# A nanobody against a Vibrio tetratricopeptide repeat protein

The target was a tetratricopeptide repeat protein from Vibrio, possibly a single domain of it.

Target sequence: MDNVEFHLAKAVIHYLSEEYADAESIFEKLSSDGNLEGRYHLASMHILSLTSKSSVRKGIELYQSAAESGHVNSQVELGNIYYEDIYRRPNLKKAKHWFARSPHIMINI

Starting nanobody, numbered sequentially rather than by an antibody scheme: QVQLQESGGGLVQAGGSLRLSCAASGSISGYILMTWYRQAPGKQREWVATMSYSGIKEYASSVEGRFTLSRDNAKNTVYLQMNSLKPEDTAVYYCNLLKDNKLYWGQGTQVTVSS

Backbone model:
């Protein structure tokens, strides 16, 4: 286990313990250092409004940054957001774009 | 099916020492982290220290230099050596174990540091 994996797991403990500010702080550090898994988790916390710093717009920006760098789960989450109209009108073109870029998700929609 | 049992708590004077133990049993193969938390009356639970299965250790700044993690792999036990204890270290100390994205908690052990 390397240092990045250790801190990801520690943030997960905080998250599962509902200590969201502590989890957010760790994920922010990881995201700022370029870790895509940390950025994905930070984006998810923004979308779920788990802290006072949460913002749907920032969550989408973080997902998009990670997805553009090839992070598969971020690509899936962006596709879901644009398909389901969770926070805005459906955008099927953007949803199809991100689903199509995930090699592990969906061939037939 | 993971069971954790803490022990080693008690009453000690300020400046004293205690060693806490967290013994893990059951389906613990593949665990990621074992962690100590503490909770004082009327306060939020506070992270204290974490040890990975690979031996990486990290401590809260409030205890660094005073508390030391160690383990005995034959006994599946993690130890928290607490030195230079202060009244603000008074709390129930909990151990947990992270496996398969689940946390397993012990029942806690009381540590009381008197002035």
């Amino acid at each position: 286990m390397d240092n990045v994996e250790f801190h990801l797991a520690k943030a997960v403990i905080h998250y599962l313990s509902e200590e969201y500010a502590d989890a957010e702080s760790i994920f922010e550090k990881l995201s700022s250092d370029g870790n895509l898994e940390g950025r994905y988790h930070l984006a998810s916390m923004h979308i779920l409004s788990l802290t006072s710093k949460s913002s749907v717009r920032k969550g989408i920006e973080l997902y998009q940054s990670a997805a553009e760098s090839g992070h598969v789960n971020s690509q899936v989450e962006l596709g879901n957001i644009y398909y389901e109209d969770i926070y805005r009108r459906p955008n099927l073109k953007k949803a199809k774009h991100w689903f199509a870029r995930s090699p592990h998700i969906m061939i037939n929609i | 099916q993971v069971q954790l049992q803490e022990s080693g708590g008690g009453l000690v004077q300020a400046g004293g020492s205690l060693r806490l133990s967290c013994a893990a049993s059951g389906s613990i193969s593949g665990y990621i982290l074992m962690t100590w938390y503490r909770q004082a009356p009327g306060k939020q639970r506070e992270w204290v220290a974490t040890m990975s299965y690979s031996g990486i250790k990290e401590y809260a700044s409030s205890v660094e230099g005073r508390f030391t993690l160690s383990r005995d792999n034959a006994k599946n036990t993690v130890y928290l050596q607490m030195n230079s204890l202060k009244p603000e270290d008074t709390a129930v100390y909990y151990c947990n174990l992270l496996k398969d994205n689940k946390l397993y908690w012990g029942q806690g052990t009381q540590v009381t540091v008197s002035s």

None of these binders was made or tested, so every structure and binding effect is a computed prediction.

## CDR2 and CDR3 against the target helix

The first candidate combined p.Lys57Pro in CDR2 with p.Leu103Phe in CDR3. Lys57 only grazed target Phe6, while Leu103 rested against target Ile13 and Leu16. After these replacements, predicted affinity was much lower than for the parent sequence, the best design so far. No reliable binding pose emerged. Proline may have strained the backbone, or phenylalanine may have been too bulky.

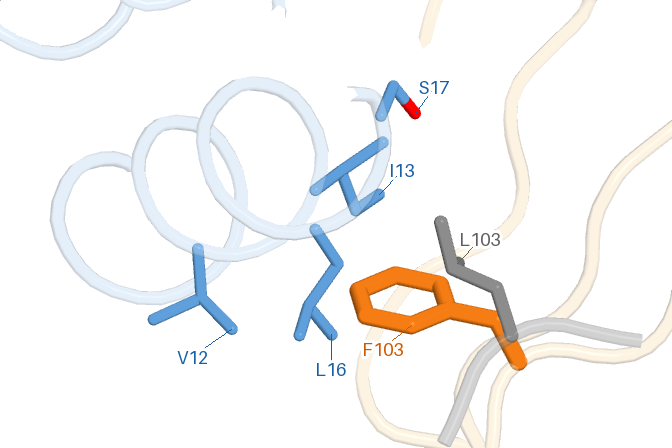
p.Leu103Phe overlaid on the parent pose, with the old side chain gray, the new one orange, and target Val12, Ile13, Leu16 and Ser17 blue. Throughout, dashed lines are the polar contacts of just the one model drawn; a bond that most other predictions lack is treated as absent in the text.

Binder Ile56 lay against target Met1 and Phe6. With p.Ile56Arg, modelled association seemed to deteriorate sharply. The nanobody could not be placed confidently, leaving no contacts to explain why.

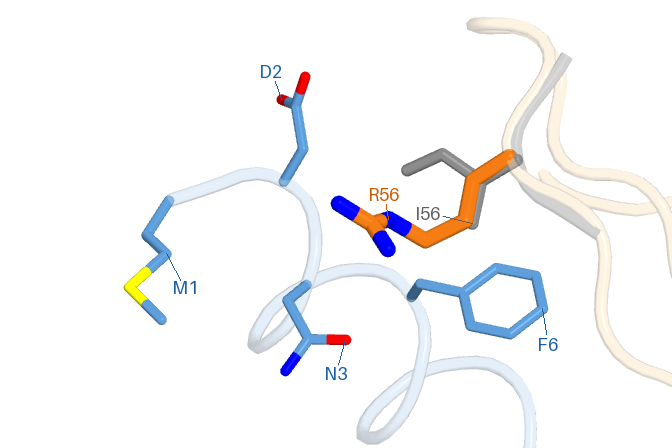
p.Ile56Arg beside target Met1, Asp2, Asn3 and Phe6.

Binder Glu58 touched target Phe6, hydrogen-bonded to His7 and formed a salt bridge with Lys10. Comparing p.Glu58Asn with the parent sequence, predicted binding strongly favored the parent. The candidate had no dependable pose, plausibly because a neutral amide cannot form that salt bridge.

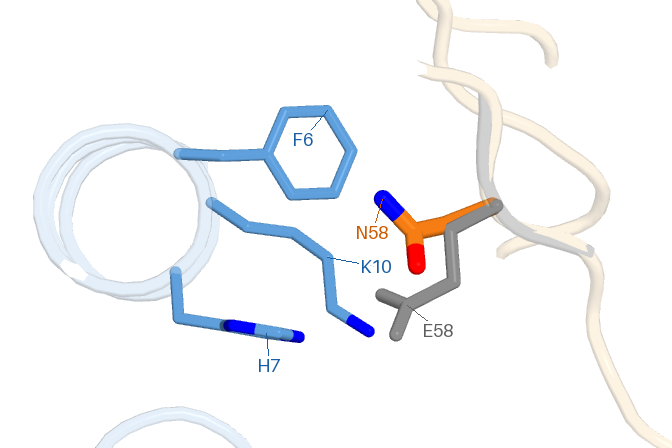
p.Glu58Asn overlaid on the parent pose, near target Phe6, His7 and Lys10.

The next candidate changed the same glutamate, the partner of target Lys10. After p.Glu58Asp, predicted affinity was higher, and this became the parent sequence. Asp58 gave up the bond to target His7 but retained the Phe6 contact and the salt bridge, while binder Tyr37 gained a hydrogen bond to target Ser17. Negative charge apparently mattered more here than reach.

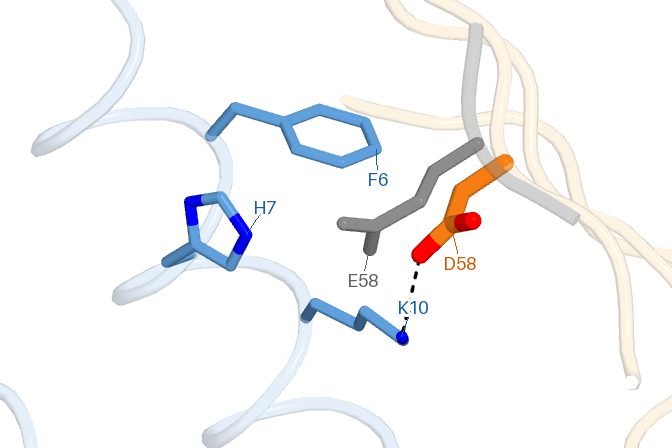
p.Glu58Asp with target Phe6, His7 and Lys10.

## CDR1 and the target's N-terminal end

In CDR1, Leu33 nestled against target Phe6, Ala9 and Ile13. With p.Leu33Lys, computed association appeared to weaken greatly. No trustworthy pose was found, probably because burying a charge among those nonpolar side chains is costly.

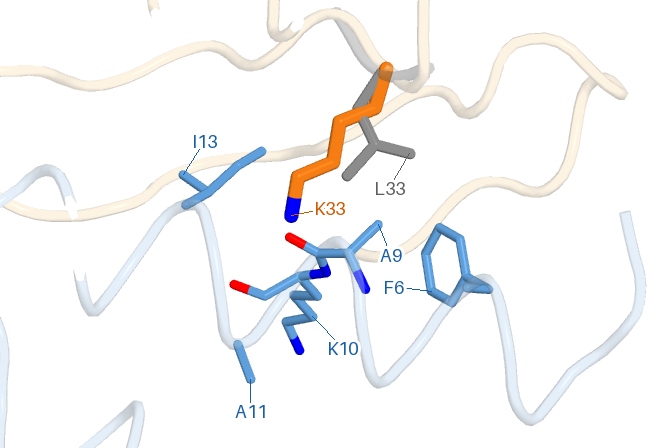
p.Leu33Lys overlaid on the parent pose, near target Phe6, Ala9, Lys10 and Ile13.

Next came p.Ser29Ala with p.Ser54Asp. Ser29 in CDR1 made no lasting contact, and Ser54 in CDR2 merely brushed target Met1. Against the parent sequence, the advantage in predicted binding went to the candidate, and both replacements were kept. Ala29 still had no steady partner, whereas Asp54 hydrogen-bonded to the backbone of target Met1. That makes aspartate, a good hydrogen-bond acceptor, the likelier contributor, though neither replacement was tried alone.

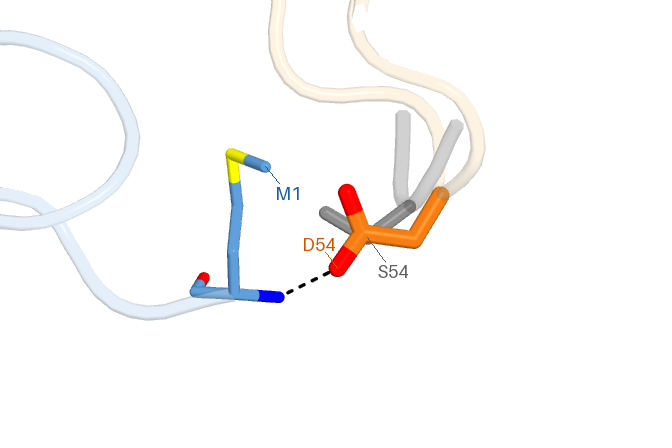
p.Ser54Asp next to target Met1.

Another candidate paired p.Asp58Val with p.Leu103Phe. Asp58 contacted target Phe6 and bridged to Lys10, and Leu103 leaned on target Leu16. After both replacements, predicted affinity was far lower, and the complex had no convincing arrangement. Losing the salt bridge could account for this, although the larger ring in CDR3 may have contributed.

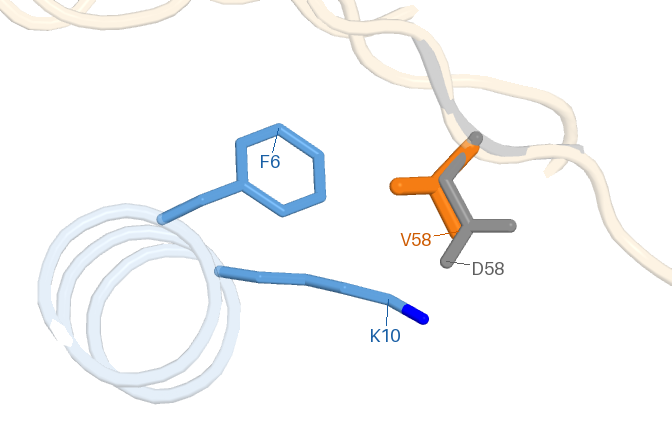
p.Asp58Val overlaid on the parent pose, near target Phe6 and Lys10.

Binder Ser52 sat against target Met1 and Phe6, and its neighbor Tyr53 also met Met1. With p.Ser52Gly and p.Tyr53Ser, modelled association seemed to fall off steeply. Both smaller residues only skimmed their former partners, though binder Leu33 picked up target Lys10. The pair probably removed useful packing, and glycine may also have loosened the loop.

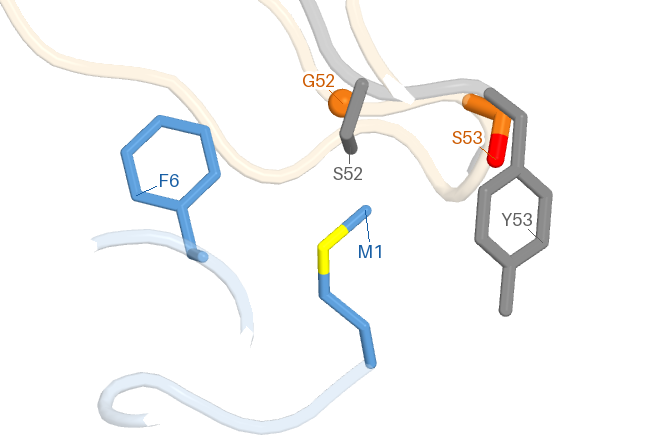
p.Ser52Gly and p.Tyr53Ser with target Met1 and Phe6.

The replacements p.Tyr53Glu and p.Ile56Gln altered two residues touching target Met1, with Ile56 also reaching Phe6. Against the parent sequence, predicted binding was roughly a tie, so the parent stayed. Glu53 had no persistent contact, while Gln56 hydrogen-bonded to the target's Met1 backbone and still met Phe6. The new bond may have offset lost packing, or neither change mattered much.

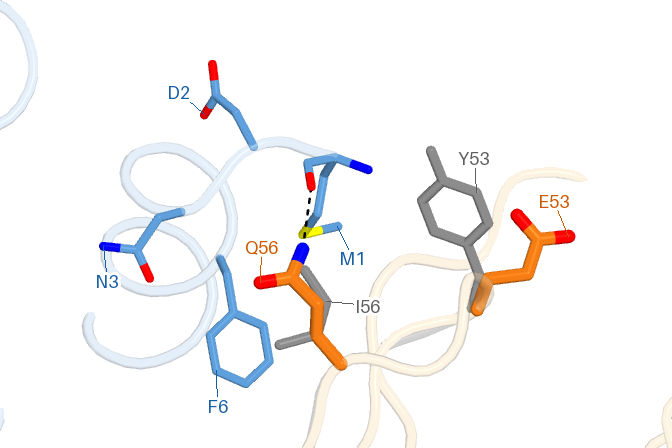
p.Ile56Gln and p.Tyr53Glu beside target Met1, Asp2, Asn3 and Phe6.

## The loops around target Met1 and Phe6

The following candidate carried p.Tyr53Asn and p.Asp58Asn. Tyr53 lay on target Met1, and Asp58 engaged target Phe6 and Lys10. After the two replacements, computed affinity dropped a long way. No pose could be trusted, echoing the earlier asparagine at position 58 and again suggesting a need for negative charge, although the share due to position 53 was unknown.

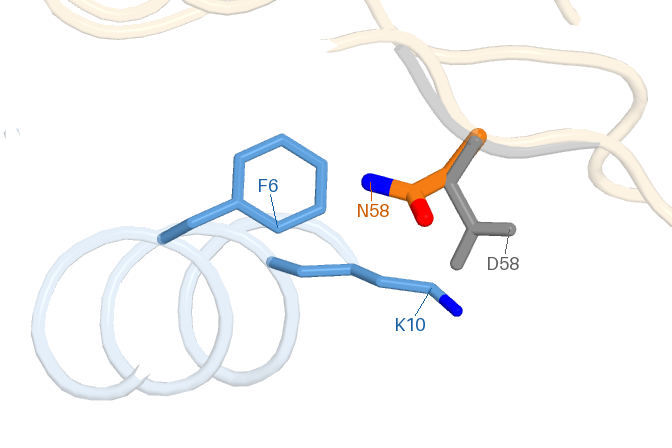
p.Asp58Asn overlaid on the parent pose, near target Phe6 and Lys10.

Ile32 in CDR1 made only glancing contact with target Met1 and Ala9. With p.Ile32Glu, predicted association seemed to deteriorate. Glu32 brushed only Met1. Binder Leu33 took over from Tyr53 in touching that target residue, and binder Leu98 gained target Ala9. This reshuffling did not clearly explain the loss.

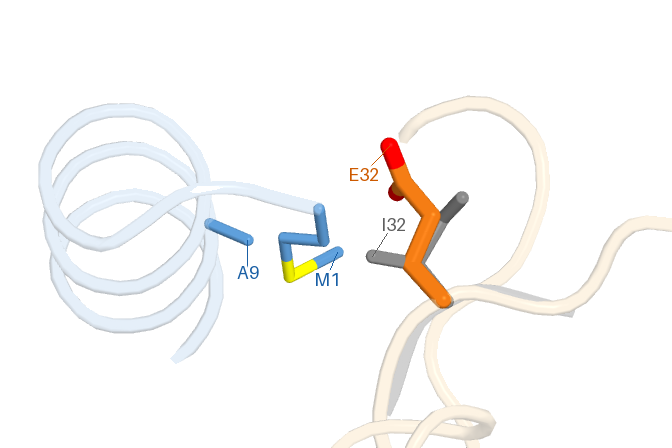
p.Ile32Glu with target Met1 and Ala9.

Then p.Leu33Ala was combined with p.Ile56Lys. Leu33 covered target Phe6, Ala9 and Ile13, and Ile56 covered target Met1 and Phe6. Set against the parent sequence, the candidate had the advantage in predicted binding, and both replacements were carried forward. Ala33 scarcely reached target Ile13, but binder Thr35 now packed there, and Lys56 added target Asp2 to the old contacts.

Lysine near an acidic residue may be favorable, though no salt bridge appeared, and alanine may have let the surfaces settle differently. Neither can take sole credit, and arginine's poor showing at position 56 argues that positive charge alone was not enough.

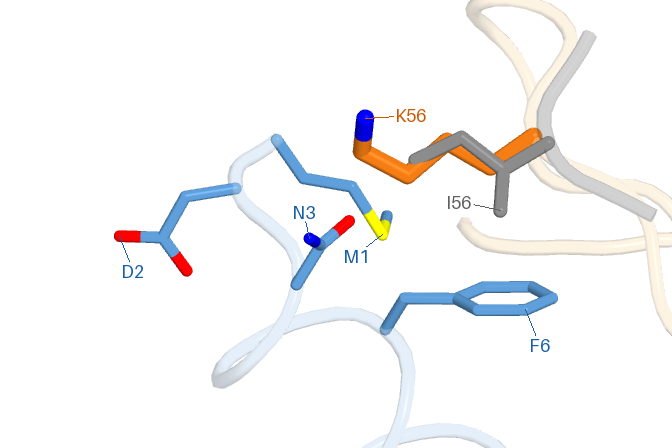
p.Ile56Lys beside target Met1, Asp2, Asn3 and Phe6.

Binder Ser52 still adjoined target Met1 and Phe6. After p.Ser52Ile, expected affinity was much lower. Ile52 held on to Phe6 alone, and binder Lys56 lost target Asp2. A bulky, branched side chain probably displaced the target's N-terminal end.

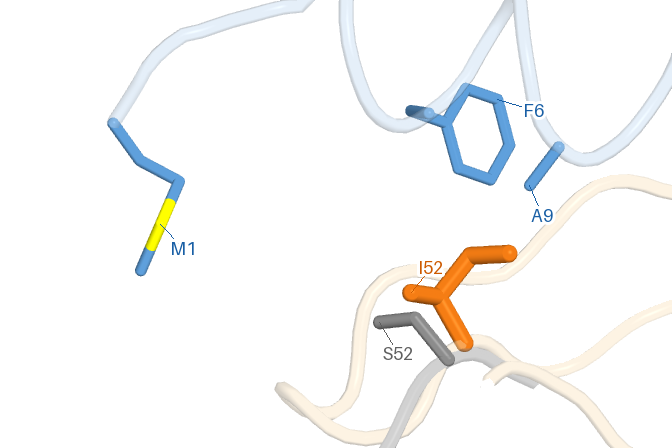
p.Ser52Ile with target Met1, Phe6 and Ala9.

Binder Asp58 now pressed against both target Phe6 and Lys10, its salt bridge intact. With p.Asp58His, modelled association appeared to worsen severely. The nanobody's position became uncertain, consistent with a mostly neutral ring being a poor substitute for a carboxylate.

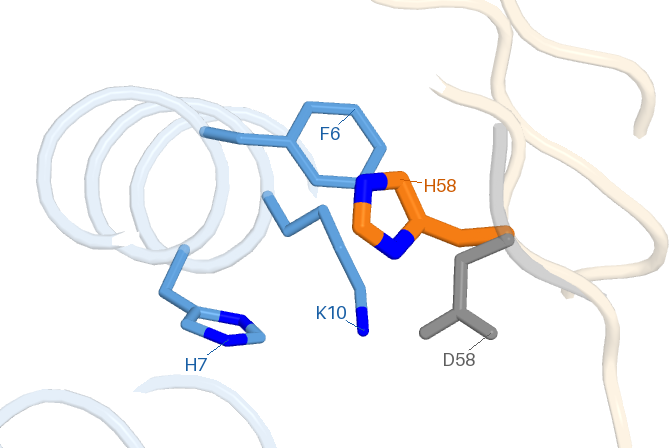
p.Asp58His overlaid on the parent pose, near target Phe6, His7 and Lys10.

## The nonpolar face of the target helix

In CDR3, Leu103 contacted target Leu16 and Ser17. Between p.Leu103Gly and the parent sequence, predicted binding favored the parent by a wide margin. No credible pose remained. Removing the side chain presumably cost a hydrophobic contact and made the loop more flexible.

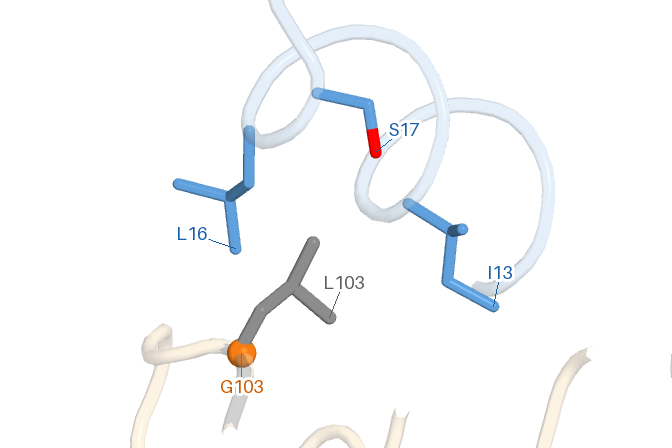
p.Leu103Gly overlaid on the parent pose, near target Ile13, Leu16 and Ser17.

Thr50 in CDR2 rested on target Phe6. After p.Thr50Val, predicted affinity was higher, giving a new parent sequence. Val50 touched target Lys10 as well as Phe6. Valine keeps threonine's shape but swaps a hydroxyl for a methyl, which likely suited the aromatic ring and the hydrocarbon stretch of the lysine.

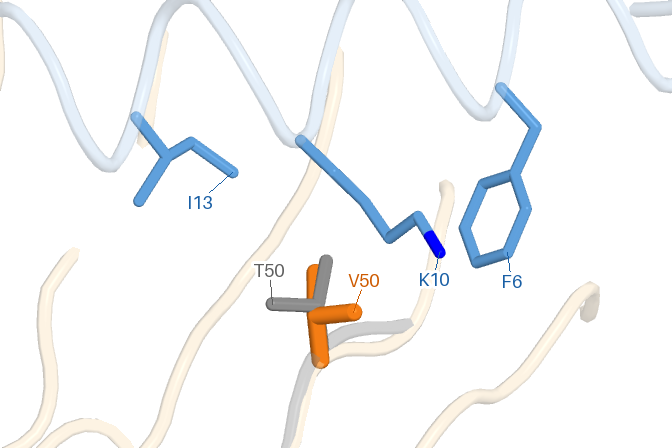
p.Thr50Val with target Phe6, Lys10 and Ile13.

Binder Thr35 met target Ile13, while Val50 met target Phe6 and Lys10. With p.Thr35Ile and p.Val50Phe, computed association seemed to deteriorate greatly. Ile35 kept its contact and Phe50 added target Ala9 and Ile13, but the nanobody shifted. Binder Ile32 gained target Glu5 and Leu8, and binder Trp47 gained Ile13. Meanwhile, binder Tyr37 lost its packing with target Ile13 and Ser17 and its hydrogen bond to Ser17. The added bulk may have levered the framework out of place, at a cost the new contacts did not repay.

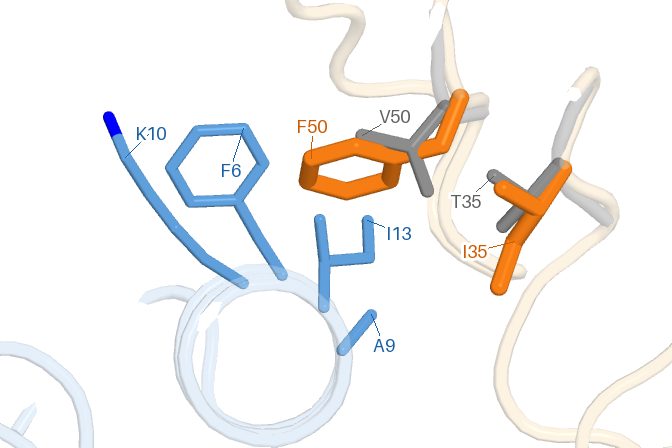
p.Val50Phe and p.Thr35Ile, with the parent overlaid on the new pose, near target Phe6, Ala9, Lys10 and Ile13.

## The whole interface

The best design carried p.Ser29Ala, p.Leu33Ala, p.Thr50Val, p.Ser54Asp, p.Ile56Lys and p.Glu58Asp. Its predicted binding was far better than the starting nanobody's, and its interface was modelled with confidence.

Final sequence: QVQLQESGGGLVQAGGSLRLSCAASGSIAGYIAMTWYRQAPGKQREWVAVMSYDGKKDYASSVEGRFTLSRDNAKNTVYLQMNSLKPEDTAVYYCNLLKDNKLYWGQGTQVTVSS

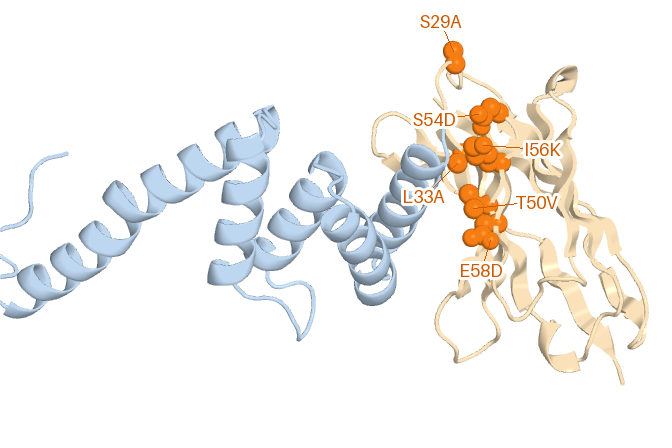
The final complex, with the target pale blue, the binder pale orange and side chains that differ from the start as orange spheres.

The predictions favored an acid at binder position 58 facing target Lys10, with aspartate ahead of glutamate. Around target Phe6, they favored a compact nonpolar valine at 50 and a small serine at 52. Toward the target's N-terminus, they favored binder Asp54 bonding to the backbone and Lys56 reaching target Asp2, although these arrived alongside Ala29 and Ala33, respectively. Binder Tyr53 appeared replaceable in at least one combination.

Farther along the helix, the preferred model placed binder Thr35 and Leu98 on target Ile13, binder Trp47 on target His14, and binder Leu103 on target Leu16. Framework Tyr37 hydrogen-bonded to target Ser17 and Glu19. Of these, only position 103 was changed alone, and it appeared to need its hydrophobic side chain.

The predictions disfavored losing the charge at 58, lysine at 33, glutamate at 32, arginine at 56, isoleucine at 52 and glycine at 103, as well as shrinking 52 and 53 together or enlarging 35 and 50 together. Overall, they favored a salt bridge to target Lys10, flanked by modestly sized side chains that fit the helix without crowding it.